# Mutations at the interface of a nanobody with nitrogen regulatory protein P-II

Target, nitrogen regulatory protein P-II from Nitrospirota: MKMLLVIFRQSLDEDIGELLQELNLKAFTEAPKVLGIGEAGRAADTLQQPGFNSLILSALEDEQARDVIERLTVFRDALSRKQHGAKIPLRVFVLPCEQVI

Starting binder, a nanobody (VHH): EVQLLESGGGEVQPGGSLRLSCAASGFIQLYGLASWYRQAPGKQREWVSYILAPSLIDYAESVKGRFTISRDNAKNTLYLQMSSLRAEDTAVYYCAKARRLKRGLYSEDGYDVWGQGTLVTVKP

The two are predicted to dock like this:
Amino acid sequence: MKMLLVIFRQSLDEDIGELLQELNLKAFTEAPKVLGIGEAGRAADTLQQPGFNSLILSALEDEQARDVIERLTVFRDALSRKQHGAKIPLRVFVLPCEQVI
Amino acid sequence: EVQLLESGGGEVQPGGSLRLSCAASGFIQLYGLASWYRQAPGKQREWVSYILAPSLIDYAESVKGRFTISRDNAKNTLYLQMSSLRAEDTAVYYCAKARRLKRGLYSEDGYDVWGQGTLVTVKP
Repeated sequence: MKMLLVIFRQSLDEDIGELLQELNLKAFTEAPKVLGIGEAGRAADTLQQPGFNSLILSALEDEQARDVIERLTVFRDALSRKQHGAKIPLRVFVLPCEQVI
Repeated sequence: EVQLLESGGGEVQPGGSLRLSCAASGFIQLYGLASWYRQAPGKQREWVSYILAPSLIDYAESVKGRFTISRDNAKNTLYLQMSSLRAEDTAVYYCAKARRLKRGLYSEDGYDVWGQGTLVTVKP
């Protein structure tokens, strides 16, 4: 079992939300509009602007976590290419986990 | 079996507008990669537009600025708003859905569900 942690800029809320529905991800916790500072696809951070991130947590079986990660990777790569190689403000972390209740 | 059903085709004068709809059955969800294709008489089917996500939409150069793809997720329906229509836009228009995860968003081979098409005729 894996804990999937998805962190992204608020500007991606609709894209990520639609993607999760495409994958039929039915159980997750979302923390919208959390304050964060991250790299918004810029190569240099000398004028970094604060912004809101969204956070999604979902405990998934290994196969489902792999499918979600692959789909998020396809999305990130396609968007980066459309934006001429820009860094996309989307980060995905995977933690081993055990659900005890 | 799942189906895609196109509608909204018809005859139109040059410079006119049409809105095509593609309704998916309850077993097909239009979230993710969906496209419009078209086939003129005697020609190969060609890609018109896709939507992968709200911020990931693209168009063939020949229709860019004149056609707009959109999706209503609540109605499970894909749209193609066509304006400034020309004689060369005359074709059967097809809705297509890619249900599997893949790379290469322009590949016709990646679409595994197709509608029967709706005819658009732009009069000379």

The site on the target was largely helical. One side presented the acidic Glu14, Asp15, Glu18 and Glu22, alongside Leu19 and Gln21. The other presented the nonpolar Val74, Phe75, Ala78 and Leu79 among the charged Glu70, Arg71, Asp77, Arg81 and Lys82. Numbering is sequential along each chain and follows no antibody scheme.

In the starting binder, CDR1 lay against the acidic side, CDR2 spanned both sides, and CDR3 reached target Arg71, Val74 and Asp77. The binder's own framework Arg71 and Asn73 made a salt bridge and a hydrogen bond, respectively, with target Glu18. All structures and effects on binding described here were predicted by a model, not measured in a laboratory.

Trial 1. The starting design received Ser55→Asp + Leu56→Phe + Leu101→Asn. Ser55 had hydrogen-bonded to target Asp15, Leu56 had rested against target Phe75, Ala78, Leu79 and Lys82, and Leu101 against target Arg71 and Val74. Predicted binding was much weaker. The variant could not be placed reliably, but a carboxylate beside target Asp15 would plausibly have replaced a hydrogen bond with repulsion.

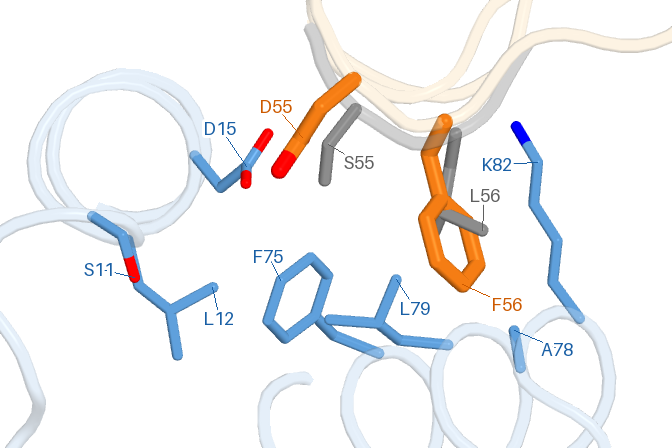
Leu56→Phe and Ser55→Asp overlaid on the earlier pose near target Asp15, Phe75 and Leu79, with old side chains gray, new ones orange and target residues blue. The close-ups each come from a single predicted structure, whose polar contacts are dashed; the text follows the consensus of the predictions, so the two can differ.

Trial 2. Ala53→Lys + Pro54→Asn + Ser55→Asn + Leu56→Val rewrote the middle of CDR2. Ala53 had touched target Asp15 and Phe75, and Pro54 target Glu14, Asp15 and Glu18, next to the contacts of binder Ser55 and Leu56. The variant underperformed the starting design in silico by a wide margin, and no dependable binding geometry emerged. Lysine may have been too long for the space alanine occupied, and losing proline may have loosened the loop.

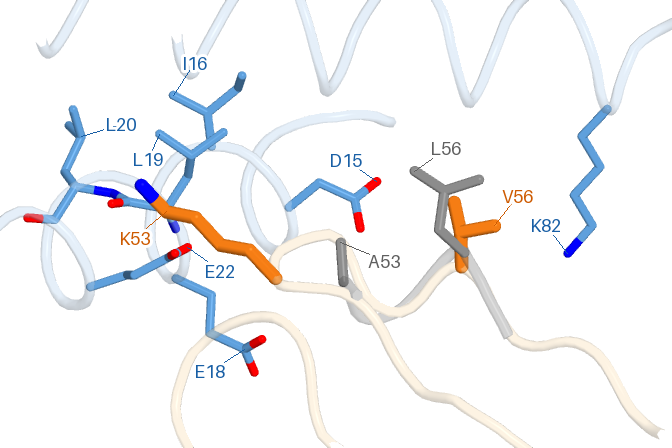
Ala53→Lys and Leu56→Val overlaid on the earlier pose, with target Asp15, Glu18, Leu19 and Lys82.

Trial 3. Tyr31→Thr + Gly32→Asp + Leu56→Asn altered CDR1 and CDR2. Tyr31 had lain along target Glu18, Gln21 and Glu22, hydrogen-bonding to Gln21. Gly32 had grazed target Glu18, Glu22 and Arg71, and Leu56 had covered the nonpolar patch around target Phase-adjacent residues Phe75 and Leu79. The predicted effect was strongly negative. The new contacts were uncertain, although an aspartate facing glutamates and an amide facing nonpolar surface were both likely mismatches.

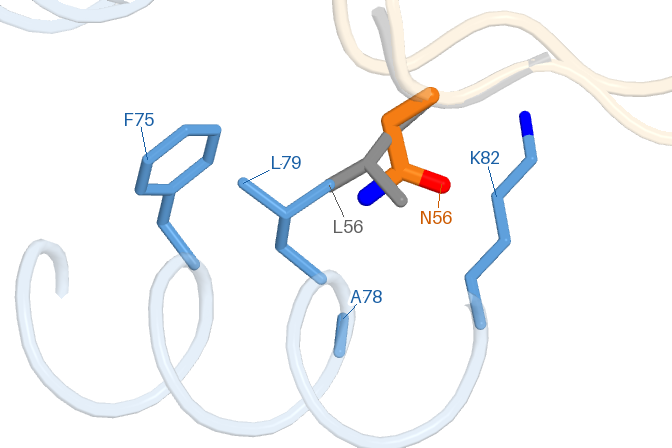
Leu56→Asn superimposed on the earlier pose, with target Phe75, Ala78, Leu79 and Lys82.

Trial 4. The mutations were Tyr31→Asp + Ile57→Asp + Leu101→Ile + Arg103→Leu. Tyr31 had faced the acidic side, the Ile57 backbone had hydrogen-bonded to target Lys82, Leu101 had met target Arg71 and Val74, and Arg103 had formed a salt bridge with target Asp77. Predicted affinity was lower. With no trustworthy complex to inspect, one possible cause was the exchange of an aromatic ring for a negative charge near target Glu18 and Glu22.

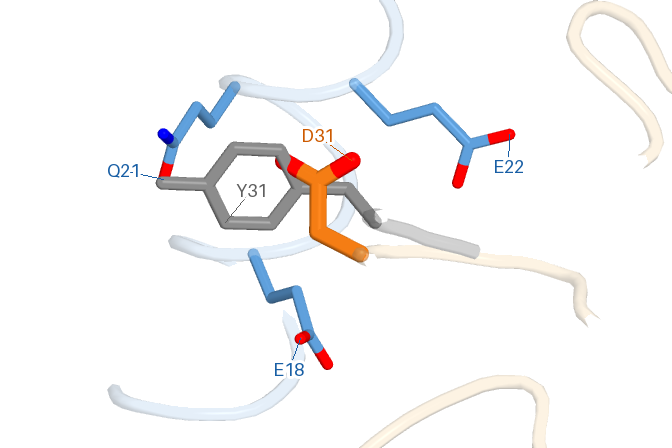
Tyr31→Asp beside target Glu18, Gln21 and Glu22.

Trial 5. Pro54→Lys + Ile57→Asp + Arg103→Ala replaced residues that had contacted the target's acidic side, Lys82 and Asp77, respectively. The modelled interface deteriorated, and the binder's position was left unresolved. Lysine might have complemented the nearby carboxylates, but the compact, rigid proline may have mattered more than charge.

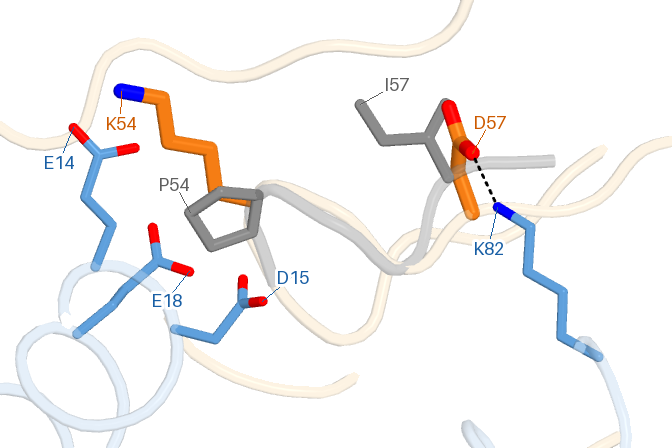
Pro54→Lys and Ile57→Asp with target Glu14, Asp15, Glu18 and Lys82.

Trial 6. In Pro54→Arg + Ser55→Arg + Lys102→Val, the first two residues had both engaged target Asp15, while Lys102 had only brushed target Val74. Predicted affinity was far lower than for the running best. No clear arrangement was obtained. Long arginines perhaps could not reproduce the close fit of proline and serine, even against an oppositely charged surface.

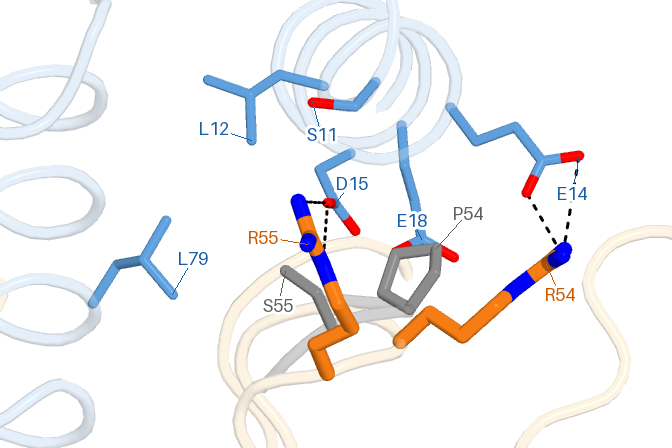
Pro54→Arg and Ser55→Arg near target Glu14, Asp15, Glu18 and Leu79.

Trial 7. Leu52→Ile + Ser55→Thr + Leu56→Gly fell within CDR2. Leu52 had lightly touched target Glu18, Arg71 and Ala78, Ser55 had bonded to target Asp15, and Leu56 had covered the nonpolar patch. The result was much weaker predicted binding, without a reliable placement. Glycine probably left the patch uncovered, and threonine, although it kept a hydroxyl, added a methyl group that may have crowded the loop.

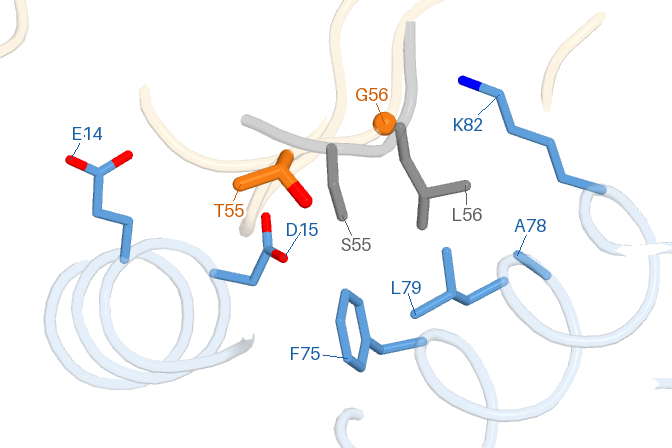
Ser55→Thr and Leu56→Gly overlaid on the earlier pose, with target Asp15, Phe75, Ala78 and Leu79.

Trial 8. This trial combined Tyr31→Glu + Ile57→Glu + Leu101→Asn + Leu105→Met. Tyr31 had met the acidic side, Ile57 target Lys82, and Leu101 target Arg71 and Val74, whereas Leu105 had just reached target Ala78. The predicted effect was large and negative. Contacts could not be assigned, but as in trial 4, a carboxylate at binder position 31 may have been repelled by the target's glutamates.

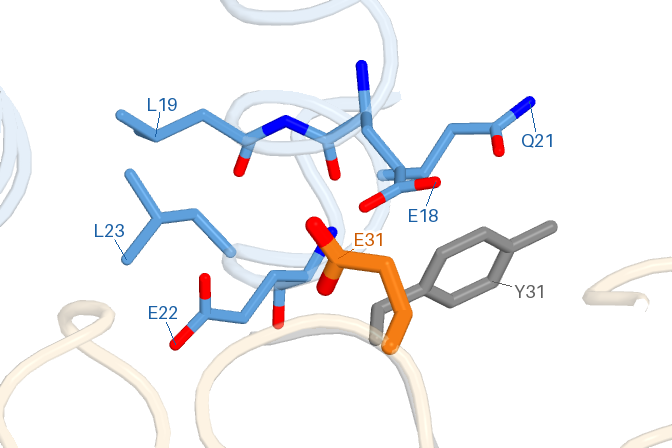
Tyr31→Glu superimposed on the earlier pose, with target Glu18, Gln21 and Glu22.

Trial 9. Leu52→Gln + Leu56→Trp + Ile57→Trp changed a residue with only marginal contacts, the leucine over target Phe75, and the residue whose backbone met target Lys82. The modelled interface deteriorated sharply, leaving no well-defined complex. Together with the phenylalanine of trial 1, this suggested limited room for aromatic rings at binder position 56, though neither was tested alone.

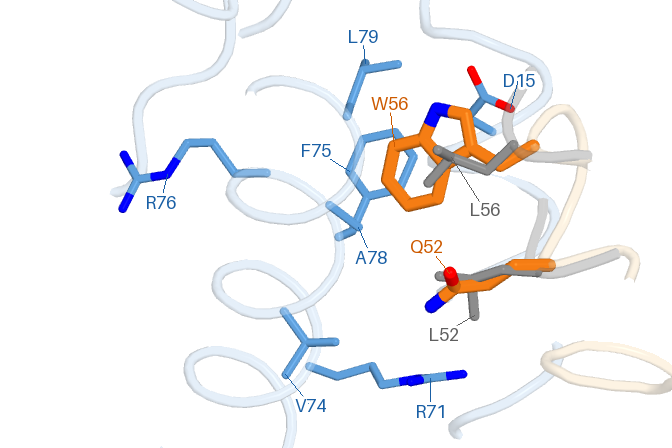
Leu56→Trp and Leu52→Gln overlaid on the earlier pose, with target Arg71, Val74, Phe75, Ala78 and Leu79.

Trial 10. The mutations were Ala53→Ser + Leu56→Val + Leu101→Val + Arg103→Leu. Ala53 had touched target Asp15 and Phe75, the leucines had lain on and around the nonpolar patch, and Arg103 had paired with target Asp77. The variant outperformed the starting design in silico and became the running best, with all four mutations carried forward. Ser53 kept alanine's contacts and added a hydrogen bond to target Asp15, a plausible source of the gain. Val56 still met target Phe75, Ala78 and Leu79, so valine was unlikely to explain trial 2 by itself. Val101 retained target Val74, and binder Leu52 settled against target Arg71. Leu103 had no stable partner, indicating that the salt bridge was dispensable in this combination.

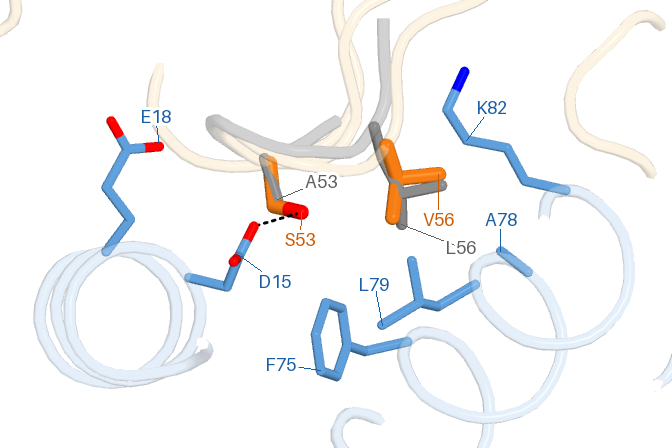
Leu56→Val and Ala53→Ser with target Asp15, Phe75, Ala78 and Leu79.

Trial 11. The running best received Pro54→Lys + Ser55→Val + Ile57→Glu + Leu105→Trp. Pro54 and Ser55 had engaged target Asp15, the Ile57 backbone had bonded to target Lys82, and Leu105 had skimmed target Ala78 and Arg81. Predicted binding was far weaker, and the geometry was uncertain. Valine lacks serine's hydroxyl, so a lost hydrogen bond may have compounded the removal of proline.

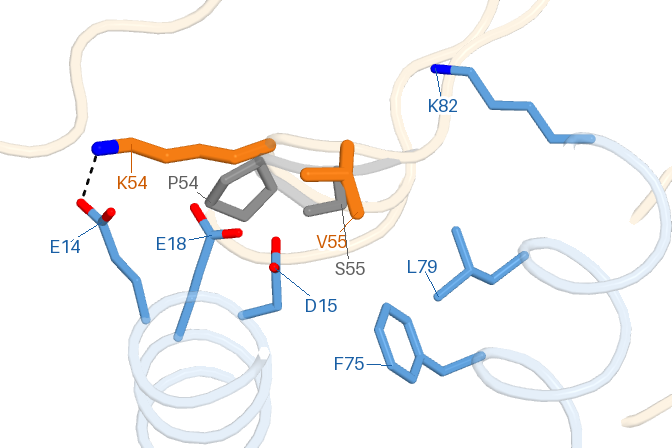
Pro54→Lys and Ser55→Val near target Glu14, Asp15, Glu18 and Phe75.

Trial 12. Tyr31→Asn + Gly32→Tyr + Pro54→Asn + Ile57→Tyr came next. Tyr31 and Pro54 had rested on the acidic side, Gly32 had grazed target Glu22 and Arg71, and Ile57 had bonded to target Lys82. This variant greatly underperformed the running best in silico and could not be positioned with confidence. A ring at binder position 32 may have lacked room, while the asparagines probably fitted less closely than tyrosine and proline.

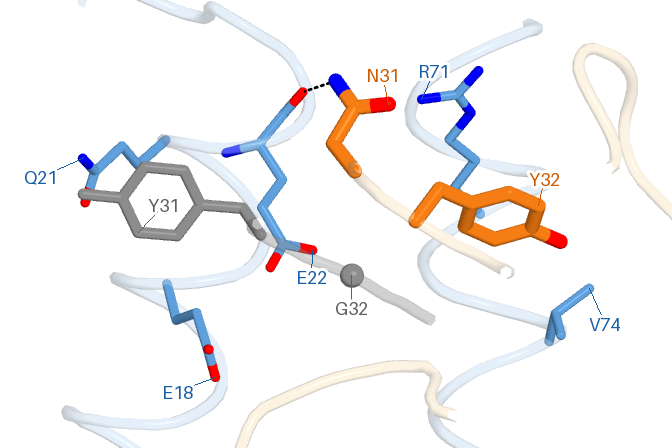
Gly32→Tyr and Tyr31→Asn with target Glu18, Gln21, Glu22 and Arg71.

Trial 13. In Gln29→Asn + Gly104→Asp + Leu105→Phe, the first two residues had made no lasting target contact, and Leu105 had skimmed target Ala78 and Arg81. Predicted affinity was higher, and all three mutations entered the running best. Phe105 lay against target Val74 and Ala78, Asn29 just reached target Glu22, and Asp104 had no steady partner. Binder Leu52 shifted from target Arg71 to target Leu19 and Phe75, and binder Arg100 gained a backbone hydrogen bond to target Arg71. Fuller coverage of nonpolar surface was a likely contributor.

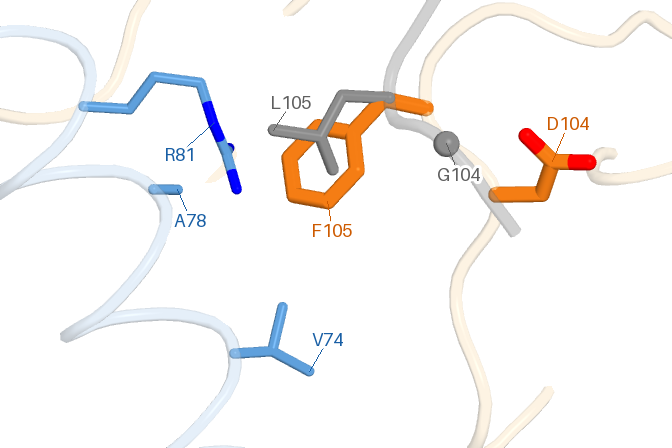
Leu105→Phe and Gly104→Asp with target Val74, Ala78 and Arg81.

Trial 14. This trial combined Tyr31→Phe + Pro54→Ala + Leu103→Val + Phe105→Leu. Tyr31 and Pro54 had lain on the acidic side, Leu103 by now against target Arg71, and Phe105 against target Val74 and Ala78. The predicted effect was negative. Phe31 only grazed target Glu22, suggesting that the tyrosine hydroxyl had helped seat the ring. Ala54 packed against target Glu14 alone, though its backbone hydrogen-bonded to target Asp15 and Glu18. Val103 brushed target Val74, and Leu105 lost target Ala78. Gains elsewhere, including a backbone hydrogen bond from binder Leu33 to target Glu22, apparently did not offset the reduced packing.

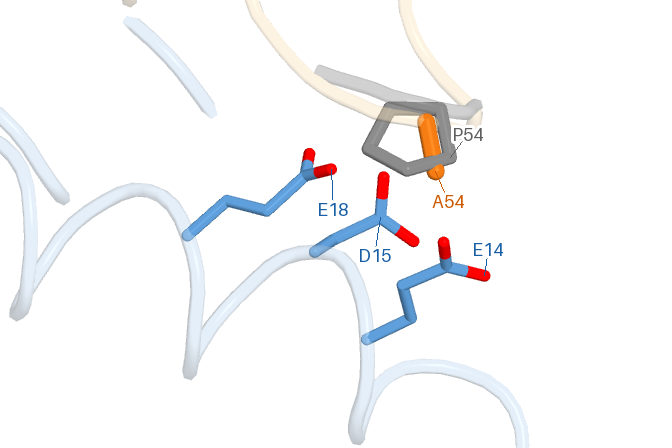
Pro54→Ala beside target Glu14, Asp15 and Glu18.

Trial 15. The mutations were Leu52→Tyr + Arg100→Lys + Gly110→Leu. Leu52 had touched target Leu19 and Phe75, the Arg100 backbone had bonded to target Arg71, and Gly110 had made no lasting contact. The modelled interface improved, and all three were carried forward. Tyr52 kept leucine's contacts, added target Val74 and hydrogen-bonded to the backbone of target Arg71. Neither Lys100 nor Leu110 engaged the target steadily, making tyrosine the likeliest contributor, though it was not isolated. Binder Asn29 gained a hydrogen bond to the target Glu22 backbone, and binder Arg99 a backbone bond to target Arg71, while binder Val56 and Val101 lost some contacts.

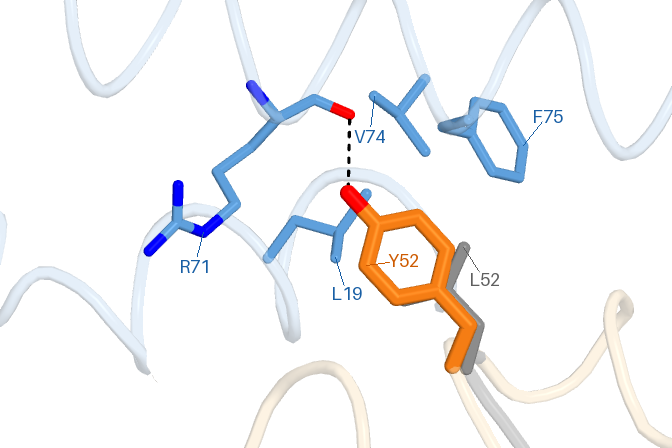
Leu52→Tyr with target Leu19, Arg71, Val74 and Phe75.

Trial 16. Ser53→Thr + Lys97→Arg + Phe105→Tyr each enlarged a side chain. Ser53 had met target Asp15 and Phe75, Lys97 had formed a salt bridge with target Glu22, and Phe105 had covered target Val74 and Ala78. Predicted binding was much weaker. Thr53 kept its hydrogen bond to target Asp15 and added target Leu19, so its contacts did not explain the decline. Arg97 lost the salt bridge, binder Asn29 also released target Glu22, and Tyr105 only skimmed its former partners. Losses around target Glu22 and a hydroxyl near nonpolar surface may both have contributed.

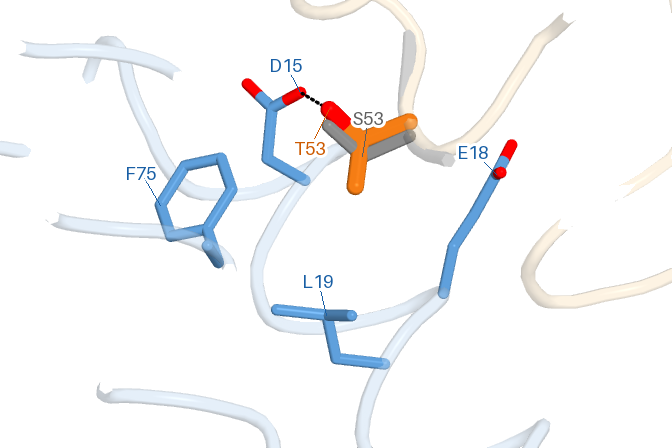
Ser53→Thr with target Asp15, Glu18, Leu19 and Phe75.

Trial 17. The running best received Asn29→His + Tyr52→Leu + Arg99→Gln. Asn29 had bonded to the target Glu22 backbone, Tyr52 had spanned target Leu19, Arg71, Val74 and Phe75, and the Arg99 backbone had bonded to target Arg71. Predicted affinity was lower. His29 touched target Glu22 without the hydrogen bond, Leu52 only brushed target Arg71 and Ala78, and Gln99 had no stable partner. The salt bridge of binder Lys97 also disappeared. This was consistent with a role for Tyr52 in seating the binder, although the other mutations may have shared responsibility.

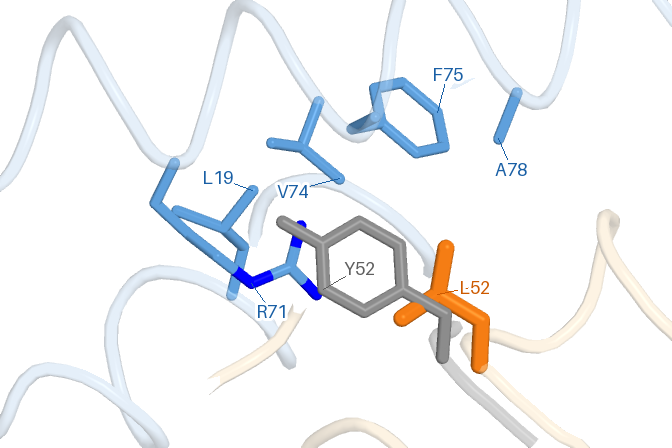
Tyr52→Leu with target Leu19, Arg71, Val74, Phe75 and Ala78.

The overall best design came from trial 15 and carried Gln29→Asn + Leu52→Tyr + Ala53→Ser + Leu56→Val + Arg100→Lys + Leu101→Val + Arg103→Leu + Gly104→Asp + Leu105→Phe + Gly110→Leu. It far outperformed the starting design in silico, and its interface was predicted with confidence.

Final sequence: EVQLLESGGGEVQPGGSLRLSCAASGFINLYGLASWYRQAPGKQREWVSYIYSPSVIDYAESVKGRFTISRDNAKNTLYLQMSSLRAEDTAVYYCAKARKVKLDFYSEDLYDVWGQGTLVTVKP

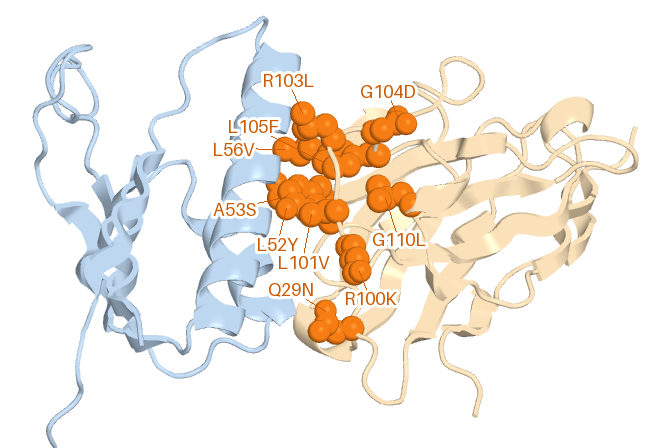
The whole final complex, with the target pale blue, the binder pale orange and side chains that differ from the start as orange spheres.

For this target, the predictions favored a closely fitted CDR2. Binder Tyr52 offered a ring to target Leu19, Val74 and Phe75 and a hydroxyl to the target backbone. Small hydroxyl-bearing residues, Ser53 and Ser55, hydrogen-bonded to target Asp15 on either side of the rigid Pro54. A modest aliphatic side chain at binder position 56 covered target Phe75 and Leu79, and the Ile57 backbone met target Lys82.

Along the acidic side, the favored binder kept Tyr31 against target Glu18, Gln21 and Glu22, with Asn29 and Lys97 engaging target Glu22. Its framework Arg71 and Asn73, never varied, held target Glu18. In CDR3, the predictions favored nonpolar side chains: Val101 against target Glu70, Arg71 and Val74, Leu103 against target Asp77, Ala78 and Arg81, and Phe105 against target Val74 and Ala78.

The predictions disfavored variants with acidic residues at binder positions 31, 32, 55 or 57, any tested replacement of Tyr31, Pro54 or Ser55, or an aromatic residue, asparagine or glycine at 56. Variants with long basic side chains at 53 to 55 also fared poorly despite the acidic surface opposite, suggesting that fit mattered more than charge there. Because mutations always came in groups, these preferences for individual positions remain inferences.